Designing a minibinder against a bacterial gamma-butyrobetaine hydroxylase-like domain

Our target is a bacterial protein containing a gamma-butyrobetaine hydroxylase-like N-terminal domain. The site lies along an exposed strand edge and takes in a neighboring strand and nearby loops.

The target sequence is: MQQVYWPTELRLSADKRTLAVAFDDGARYSLDAEYLRVMSPSAEVKGHAPDQKKTVAGKKSVMILAVDPVGNYAVRLQFDDMHDTGLYTWDLLRDLGARRDRHWGEYLEELAAKGLSR

We start from this 78-residue minibinder: MPELLAVQFILDDSGLTLRLSPVDPGDGASRQRFYFFPVDPRSADIQVPDEVLRNFSEADRERIRRSIERFRRRLAAQ

This is the structural model for those sequences.
Amino acid sequence: MQQVYWPTELRLSADKRTLAVAFDDGARYSLDAEYLRVMSPSAEVKGHAPDQKKTVAGKKSVMILAVDPVGNYAVRLQFDDMHDTGLYTWDLLRDLGARRDRHWGEYLEELAAKGLSR
Amino acid sequence: MPELLAVQFILDDSGLTLRLSPVDPGDGASRQRFYFFPVDPRSADIQVPDEVLRNFSEADRERIRRSIERFRRRLAAQ
Repeated sequence: MQQVYWPTELRLSADKRTLAVAFDDGARYSLDAEYLRVMSPSAEVKGHAPDQKKTVAGKKSVMILAVDPVGNYAVRLQFDDMHDTGLYTWDLLRDLGARRDRHWGEYLEELAAKGLSR
Repeated sequence: MPELLAVQFILDDSGLTLRLSPVDPGDGASRQRFYFFPVDPRSADIQVPDEVLRNFSEADRERIRRSIERFRRRLAAQ
């Protein structure tokens, strides 16, 4: 049986650098703005094919300016670097929260492989 | 104490949701927080948990109750 987890709360921190997400099964995640920015699902970051994916670097100081729920399925985040085209579905936010260490580790390995820094 | 900016019922292909949009007074309107409660559209019983309600003033809790009652009447009329 497929279980659907729904968000119960979204909260942008006062310093605009952390998005807190709570789900209906009691799970709670704190997702920093840099992480959300570099993992953005937008076509600008993911591309239209797997080999078009871009490694986003230099976002350590980014802030989230706005959080805009879209229907009942996603939130759009607006960042202070003018990036506002990513729609973060609830499934994506759950995955980013639950697997943060894996996603972040893979990102840091990708940066190193390409000679990029944070 | 948060101030309640909006009480909304959102219906789309994913379902029906009650959304509460409070604003924390210390940071003005720029801080954003949302509470979400899935609603069965075939049910007249819409419950907001007490732990969420206690975050709001009595005036805002009454506003939430009135919004839910108005929505229940719309459902019953269909």

In the starting model, binder Q32, F34 and F36 make backbone hydrogen bonds to target L12, L10 and T8, pairing the two proteins strand to strand. Both phenylalanines also lie against target P69. Nearby, binder I10, D12, G15 and T17 hydrogen-bond to target N72.

All the structures here are models, and the effects on binding are estimates that no experiment has tested. Each step alters the best design so far, the current lead, and is compared with it.

We begin with T17→A in the binder's second strand, and the predicted effect is neutral. The threonine hydrogen-bonds to target N72, which alanine only grazes, and binder F36 also loses touch with target T8 and E9. That hydrogen bond seems dispensable, perhaps because other residues hold N72. We keep the starting design.

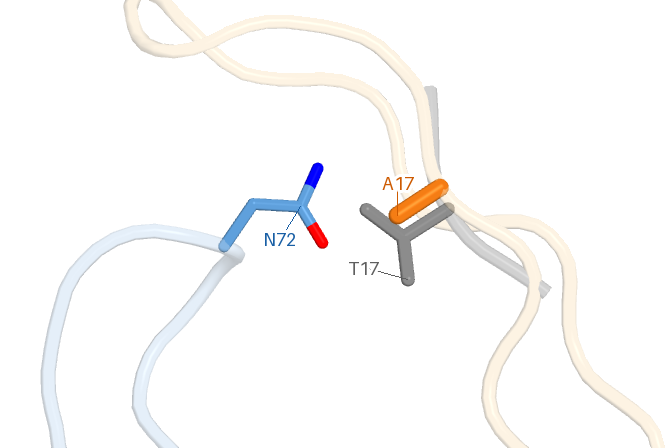
T17→A beside target N72, with the old side chain in gray, the new one in orange and target residues in blue. Each close-up shows one of several predicted models, with close polar atoms joined by dashes; the text goes by what most predictions agree on, which may be fewer bonds.

Next comes P38→K in the binder's third strand, and the modelled interaction gets much stronger. Proline has no steady contact with the target, whereas lysine rests against target W6, although binder Q32 stops packing against target V67. Lysine's long chain suits the face of an aromatic ring, and removing proline may also let the strand settle more comfortably. This becomes the current lead.

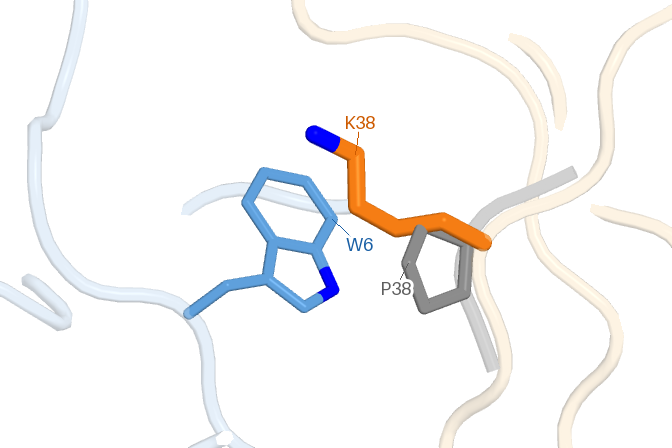
P38→K with target W6.

With Q32→P, in the loop before that strand, the predicted effect is strongly negative. Glutamine lies against target L12 and shares a backbone hydrogen bond with it. With proline, the binder adopts a different pose, and this residue merely brushes target N72. Proline restricts the backbone, which may be awkward where the strand pairing begins. The substitution is dropped.

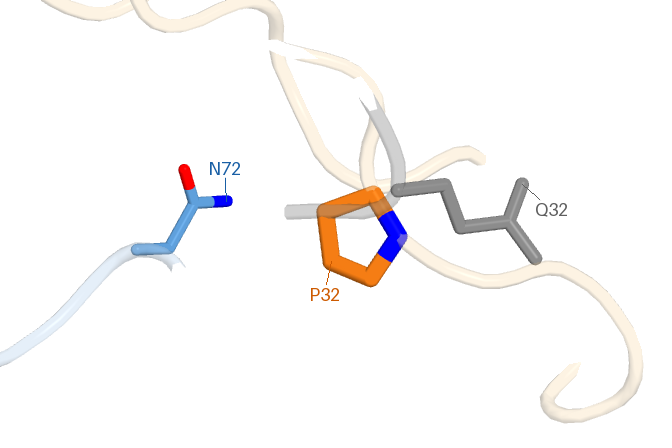
Q32→P with target N72, the old binder superimposed on the new pose.

The following step combines D12→V and K38→W, and the modelled interaction gets far weaker. Binder D12, in a loop, had hydrogen-bonded to target N72, including its backbone, while K38 had covered target W6. Now the binder cannot be placed reliably. Valine has no polar side chain to offer, and tryptophan is much bulkier than lysine, but we cannot tell which matters more. Neither is kept.

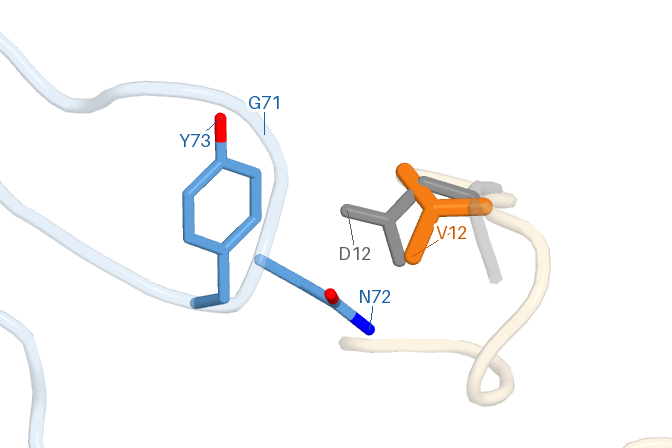
D12→V near target G71, N72 and Y73.

Now we make two loop substitutions, S14→Q and R31→S, and the predicted effect is positive. Serine 14 touches target W6 and N72. Glutamine keeps those contacts, reaches target Q2, Q3 and Y73, and hydrogen-bonds to the backbone of M1 and Q3. Binder D13 also gains a backbone hydrogen bond to target Q2, and binder F36 meets target W90.

Binder position 31 only skims target V67, before and after. The contacts therefore suggest that a longer polar side chain helps gather in the target's N-terminus, though the gain belongs to the pair. Both substitutions enter the current lead.

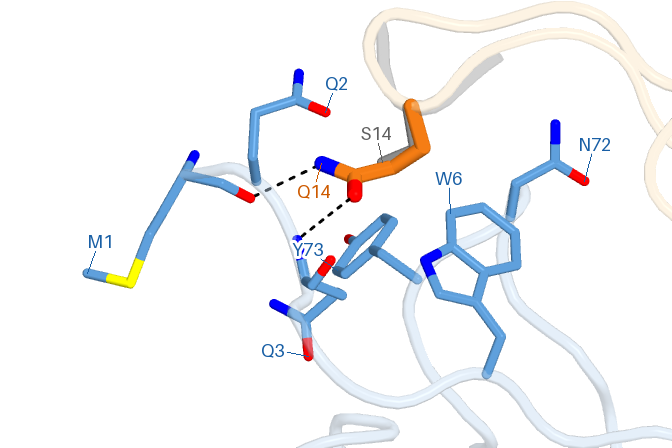
S14→Q among target M1, Q2, Q3, W6, N72 and Y73.

When R19→H and F36→W go in together, the modelled interaction weakens sharply. In the current lead, binder R19 lies on target P69, and binder F36 sits among target P7 through L10, P69 and W90. The variant has no dependable pose. Tryptophan may overfill that space, or histidine may be a poor stand-in for the long arginine, and this step cannot separate the two. Both are discarded.

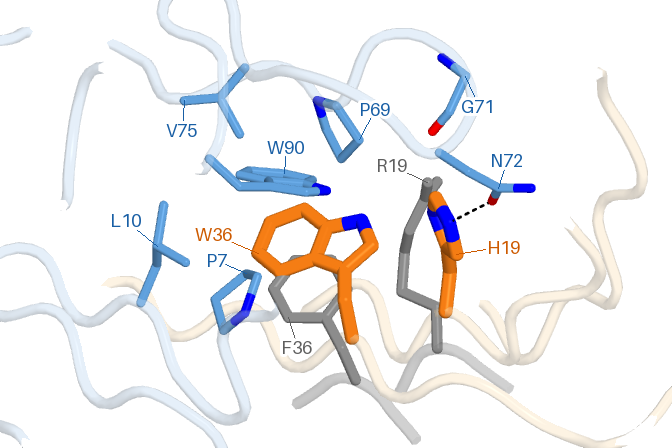
F36→W and R19→H, with target residues including P7, L10, P69, N72 and W90.

For L16→K, in the binder's second strand, the predicted effect is large and negative. Leucine hardly contacts target N72, yet with lysine no convincing complex forms, so direct contacts do not explain the result. Possibly the leucine supports the binder's own fold, where a charge would be costly. Leucine stays.

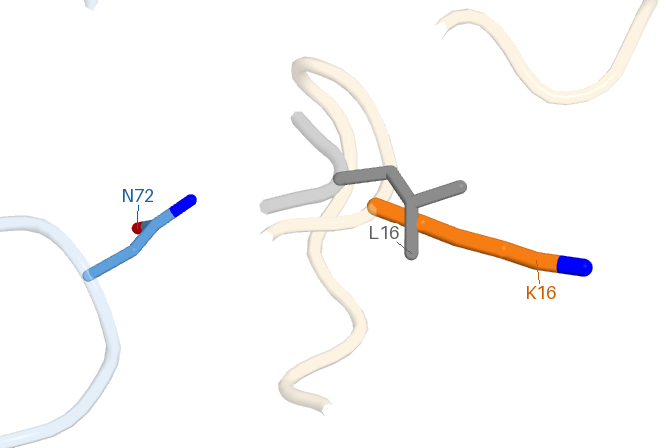
L16→K near target N72.

We then try R19→M alone, and the modelled interaction gets much weaker. Methionine lies on target P69 just as arginine does. The losses appear next door, where binder I10 gives up its backbone hydrogen bond to target N72, and binder D12 loses its packing there and its bond to that residue's backbone. Arginine's charged tip may help organize this region, a role methionine cannot fill and histidine might also miss. We retain R19.

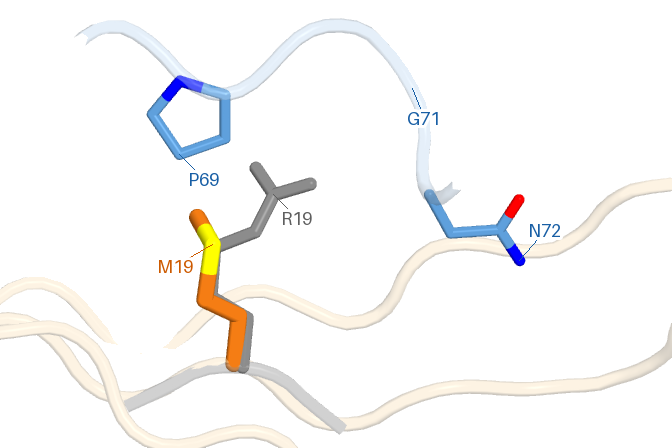
R19→M with target P69, G71 and N72.

Here T17→A returns, on a lead that now carries Q14, S31 and K38, and the predicted effect is positive. In this setting threonine packs against target W6 as well as N72, to which it hydrogen-bonds. Alanine makes only glancing contact with either. Lost contacts do not readily explain a gain, but a smaller side chain may ease crowding now that binder Q14 and K38 also touch W6. A substitution that was neutral earlier helps in new surroundings, and A17 joins the current lead.

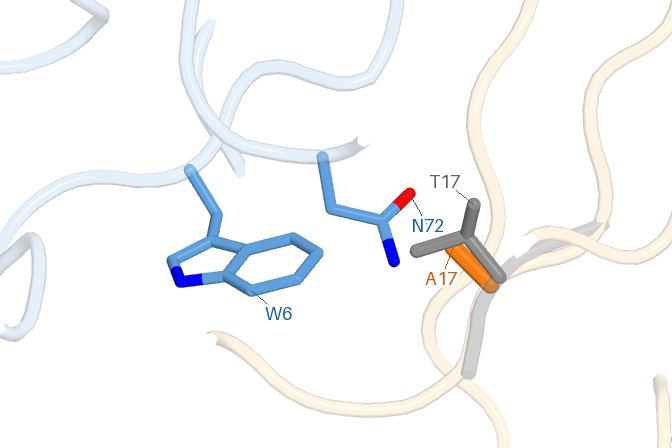
T17→A beside target W6 and N72.

Pairing Y35→F with R72→K makes the modelled interaction weaker. Binder position 35, in the third strand, lies against target E9 with either ring. Binder position 72, in the second helix, has no consistent target contact with either side chain. The contacts leave this loss unexplained, and the current lead stands.

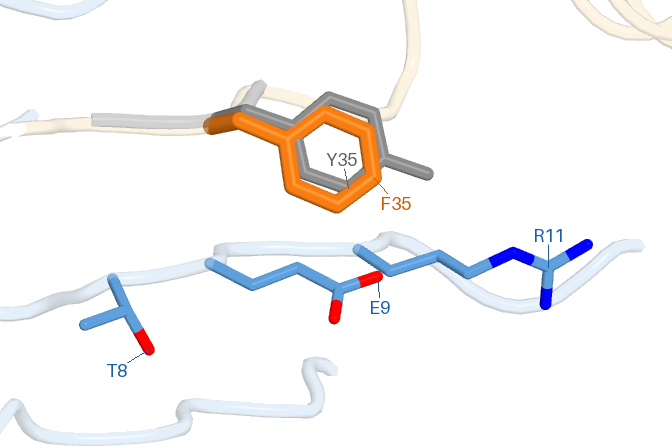
Y35→F with target T8, E9 and R11.

We revisit Q32→P on the current lead, and the predicted effect is negative. This time the packing and backbone hydrogen bond with target L12 survive. What disappears is a hydrogen bond that glutamine now makes to target K16. That may contribute, although proline was also unfavorable before this bond existed, so backbone restriction remains a plausible common cause. Glutamine is kept.

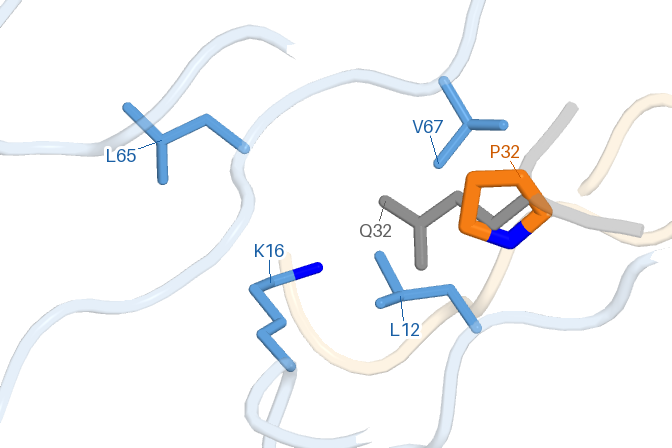
Q32→P with target L12, K16, L65 and V67.

With Y35→F by itself, the modelled interaction gets weaker. Both rings again rest on target E9, but we now see that removing the hydroxyl is enough to cause a loss, without R72→K. A polar ring tip may suit this charged surface better, though no specific hydrogen bond shows up to confirm that. Tyrosine remains.

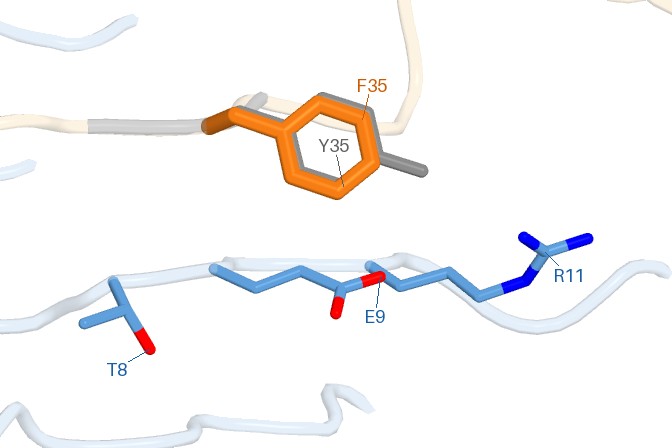
Y35→F beside target T8, E9 and R11.

Combining Q32→P with F71→N gives a negative predicted effect. Proline again holds target L12 while forfeiting the bond to target K16, and binder F36 slips off target T8. Binder position 71, in the second helix, has no lasting target contact in either form. Since proline alone is unfavorable, we learn little about the asparagine, and neither is carried forward.

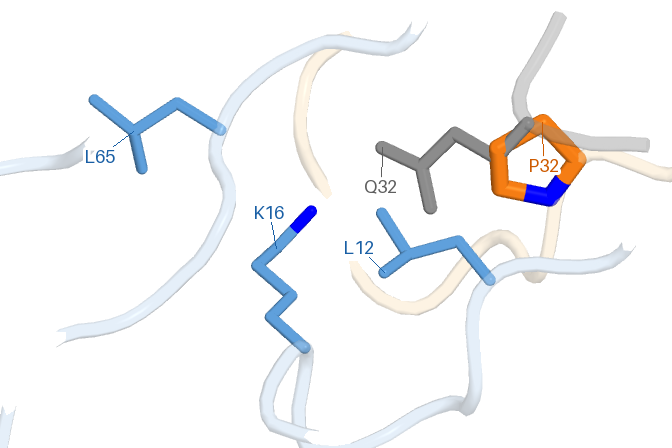
Q32→P near target L12, K16 and L65.

After D13→G, in the binder loop beside Q14, the modelled interaction is essentially unchanged. Glycine preserves the hydrogen bond to target Q2, as we might expect of a bond made through the backbone. Binder R19 also picks up a hydrogen bond to the backbone of target G71, with no clear benefit. The current lead keeps D13.

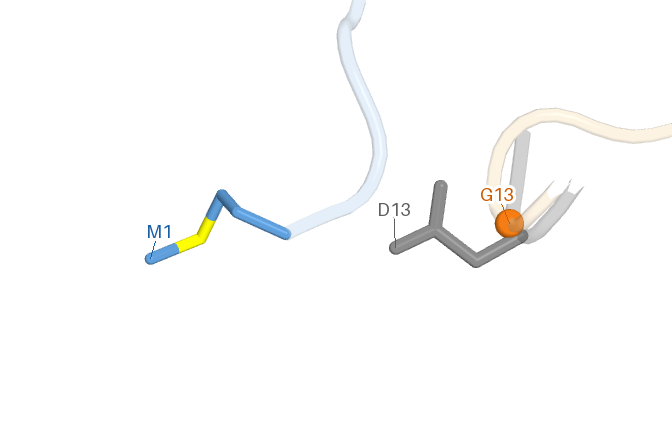
D13→G near target M1.

For F36→L, the predicted effect is about neutral. Leucine retains the backbone hydrogen bond to target T8 and the contact with W90, and it touches W6, but it gives up phenylalanine's packing on target P7 through L10 and P69. Meanwhile binder F34 shifts from target V67 to L10, binder S31 pairs its backbone with V67, and binder R19 bonds to the backbone of target G71. These adjustments may compensate for the smaller side chain. We stay with F36.

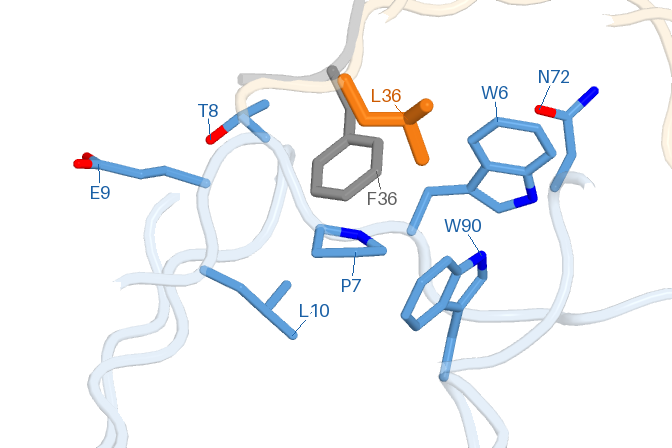
F36→L among target W6, P7, T8, E9, L10, N72 and W90.

Putting Q32→P and Y35→F together weakens the modelled interaction. Proline keeps its hold on target L12 and adds contact with V67, but lacks the bond to K16, while phenylalanine still lies on target E9. Binder S31 gains a hydrogen bond to the backbone of target S13. The additions evidently do not offset two substitutions that are each unfavorable alone, so both are left out.

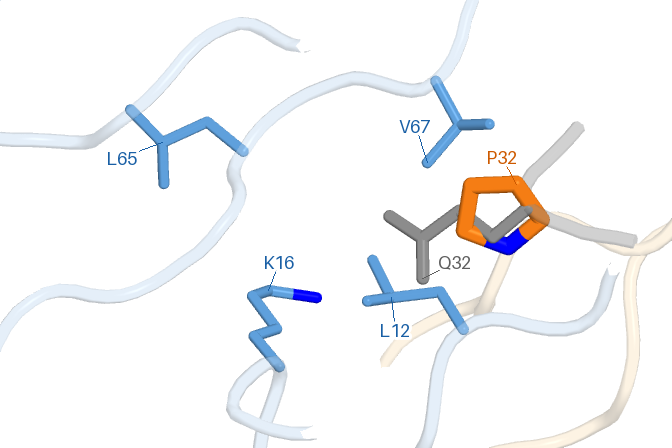
Q32→P alongside target L12, K16, L65 and V67.

The best design overall carries S14→Q, T17→A, R31→S and P38→K. Its modelled interaction is much stronger than that of the starting design, and its interface is predicted with confidence.

Its sequence is: MPELLAVQFILDDQGLALRLSPVDPGDGASSQRFYFFKVDPRSADIQVPDEVLRNFSEADRERIRRSIERFRRRLAAQ

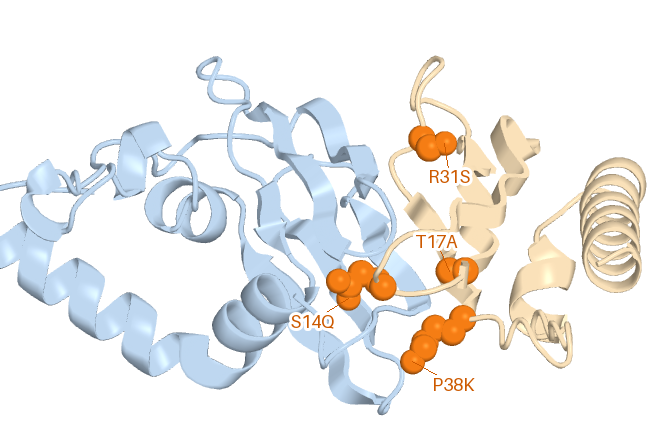
The whole final complex, with the target in pale blue, the binder in pale orange and side chains that differ from the start as orange spheres.

So what does this target want? The predictions favor a binder strand whose positions 32, 34 and 36 pair with target L12, L10 and T8. Along it, they favor glutamine at 32 within reach of target K16, tyrosine at 35 against target E9, and lysine at 38 on target W6. Binder F34 and F36 supply hydrophobic packing around target P69, with leucine about as good at 36.

On the other side, the models favor keeping binder I10, D12 and G15 around target N72, with arginine at 19 over target P69. They prefer a small alanine at 17 once its neighbors are in place, and a glutamine at 14 reaching the target's N-terminus, although that was tested only alongside S31. Position 13 works through its backbone and tolerates glycine.

The predictions argue against proline at binder position 32, phenylalanine at 35, methionine at 19 and lysine in place of L16. They also disfavor D12→V with K38→W, and R19→H with F36→W, though we can judge those only as pairs.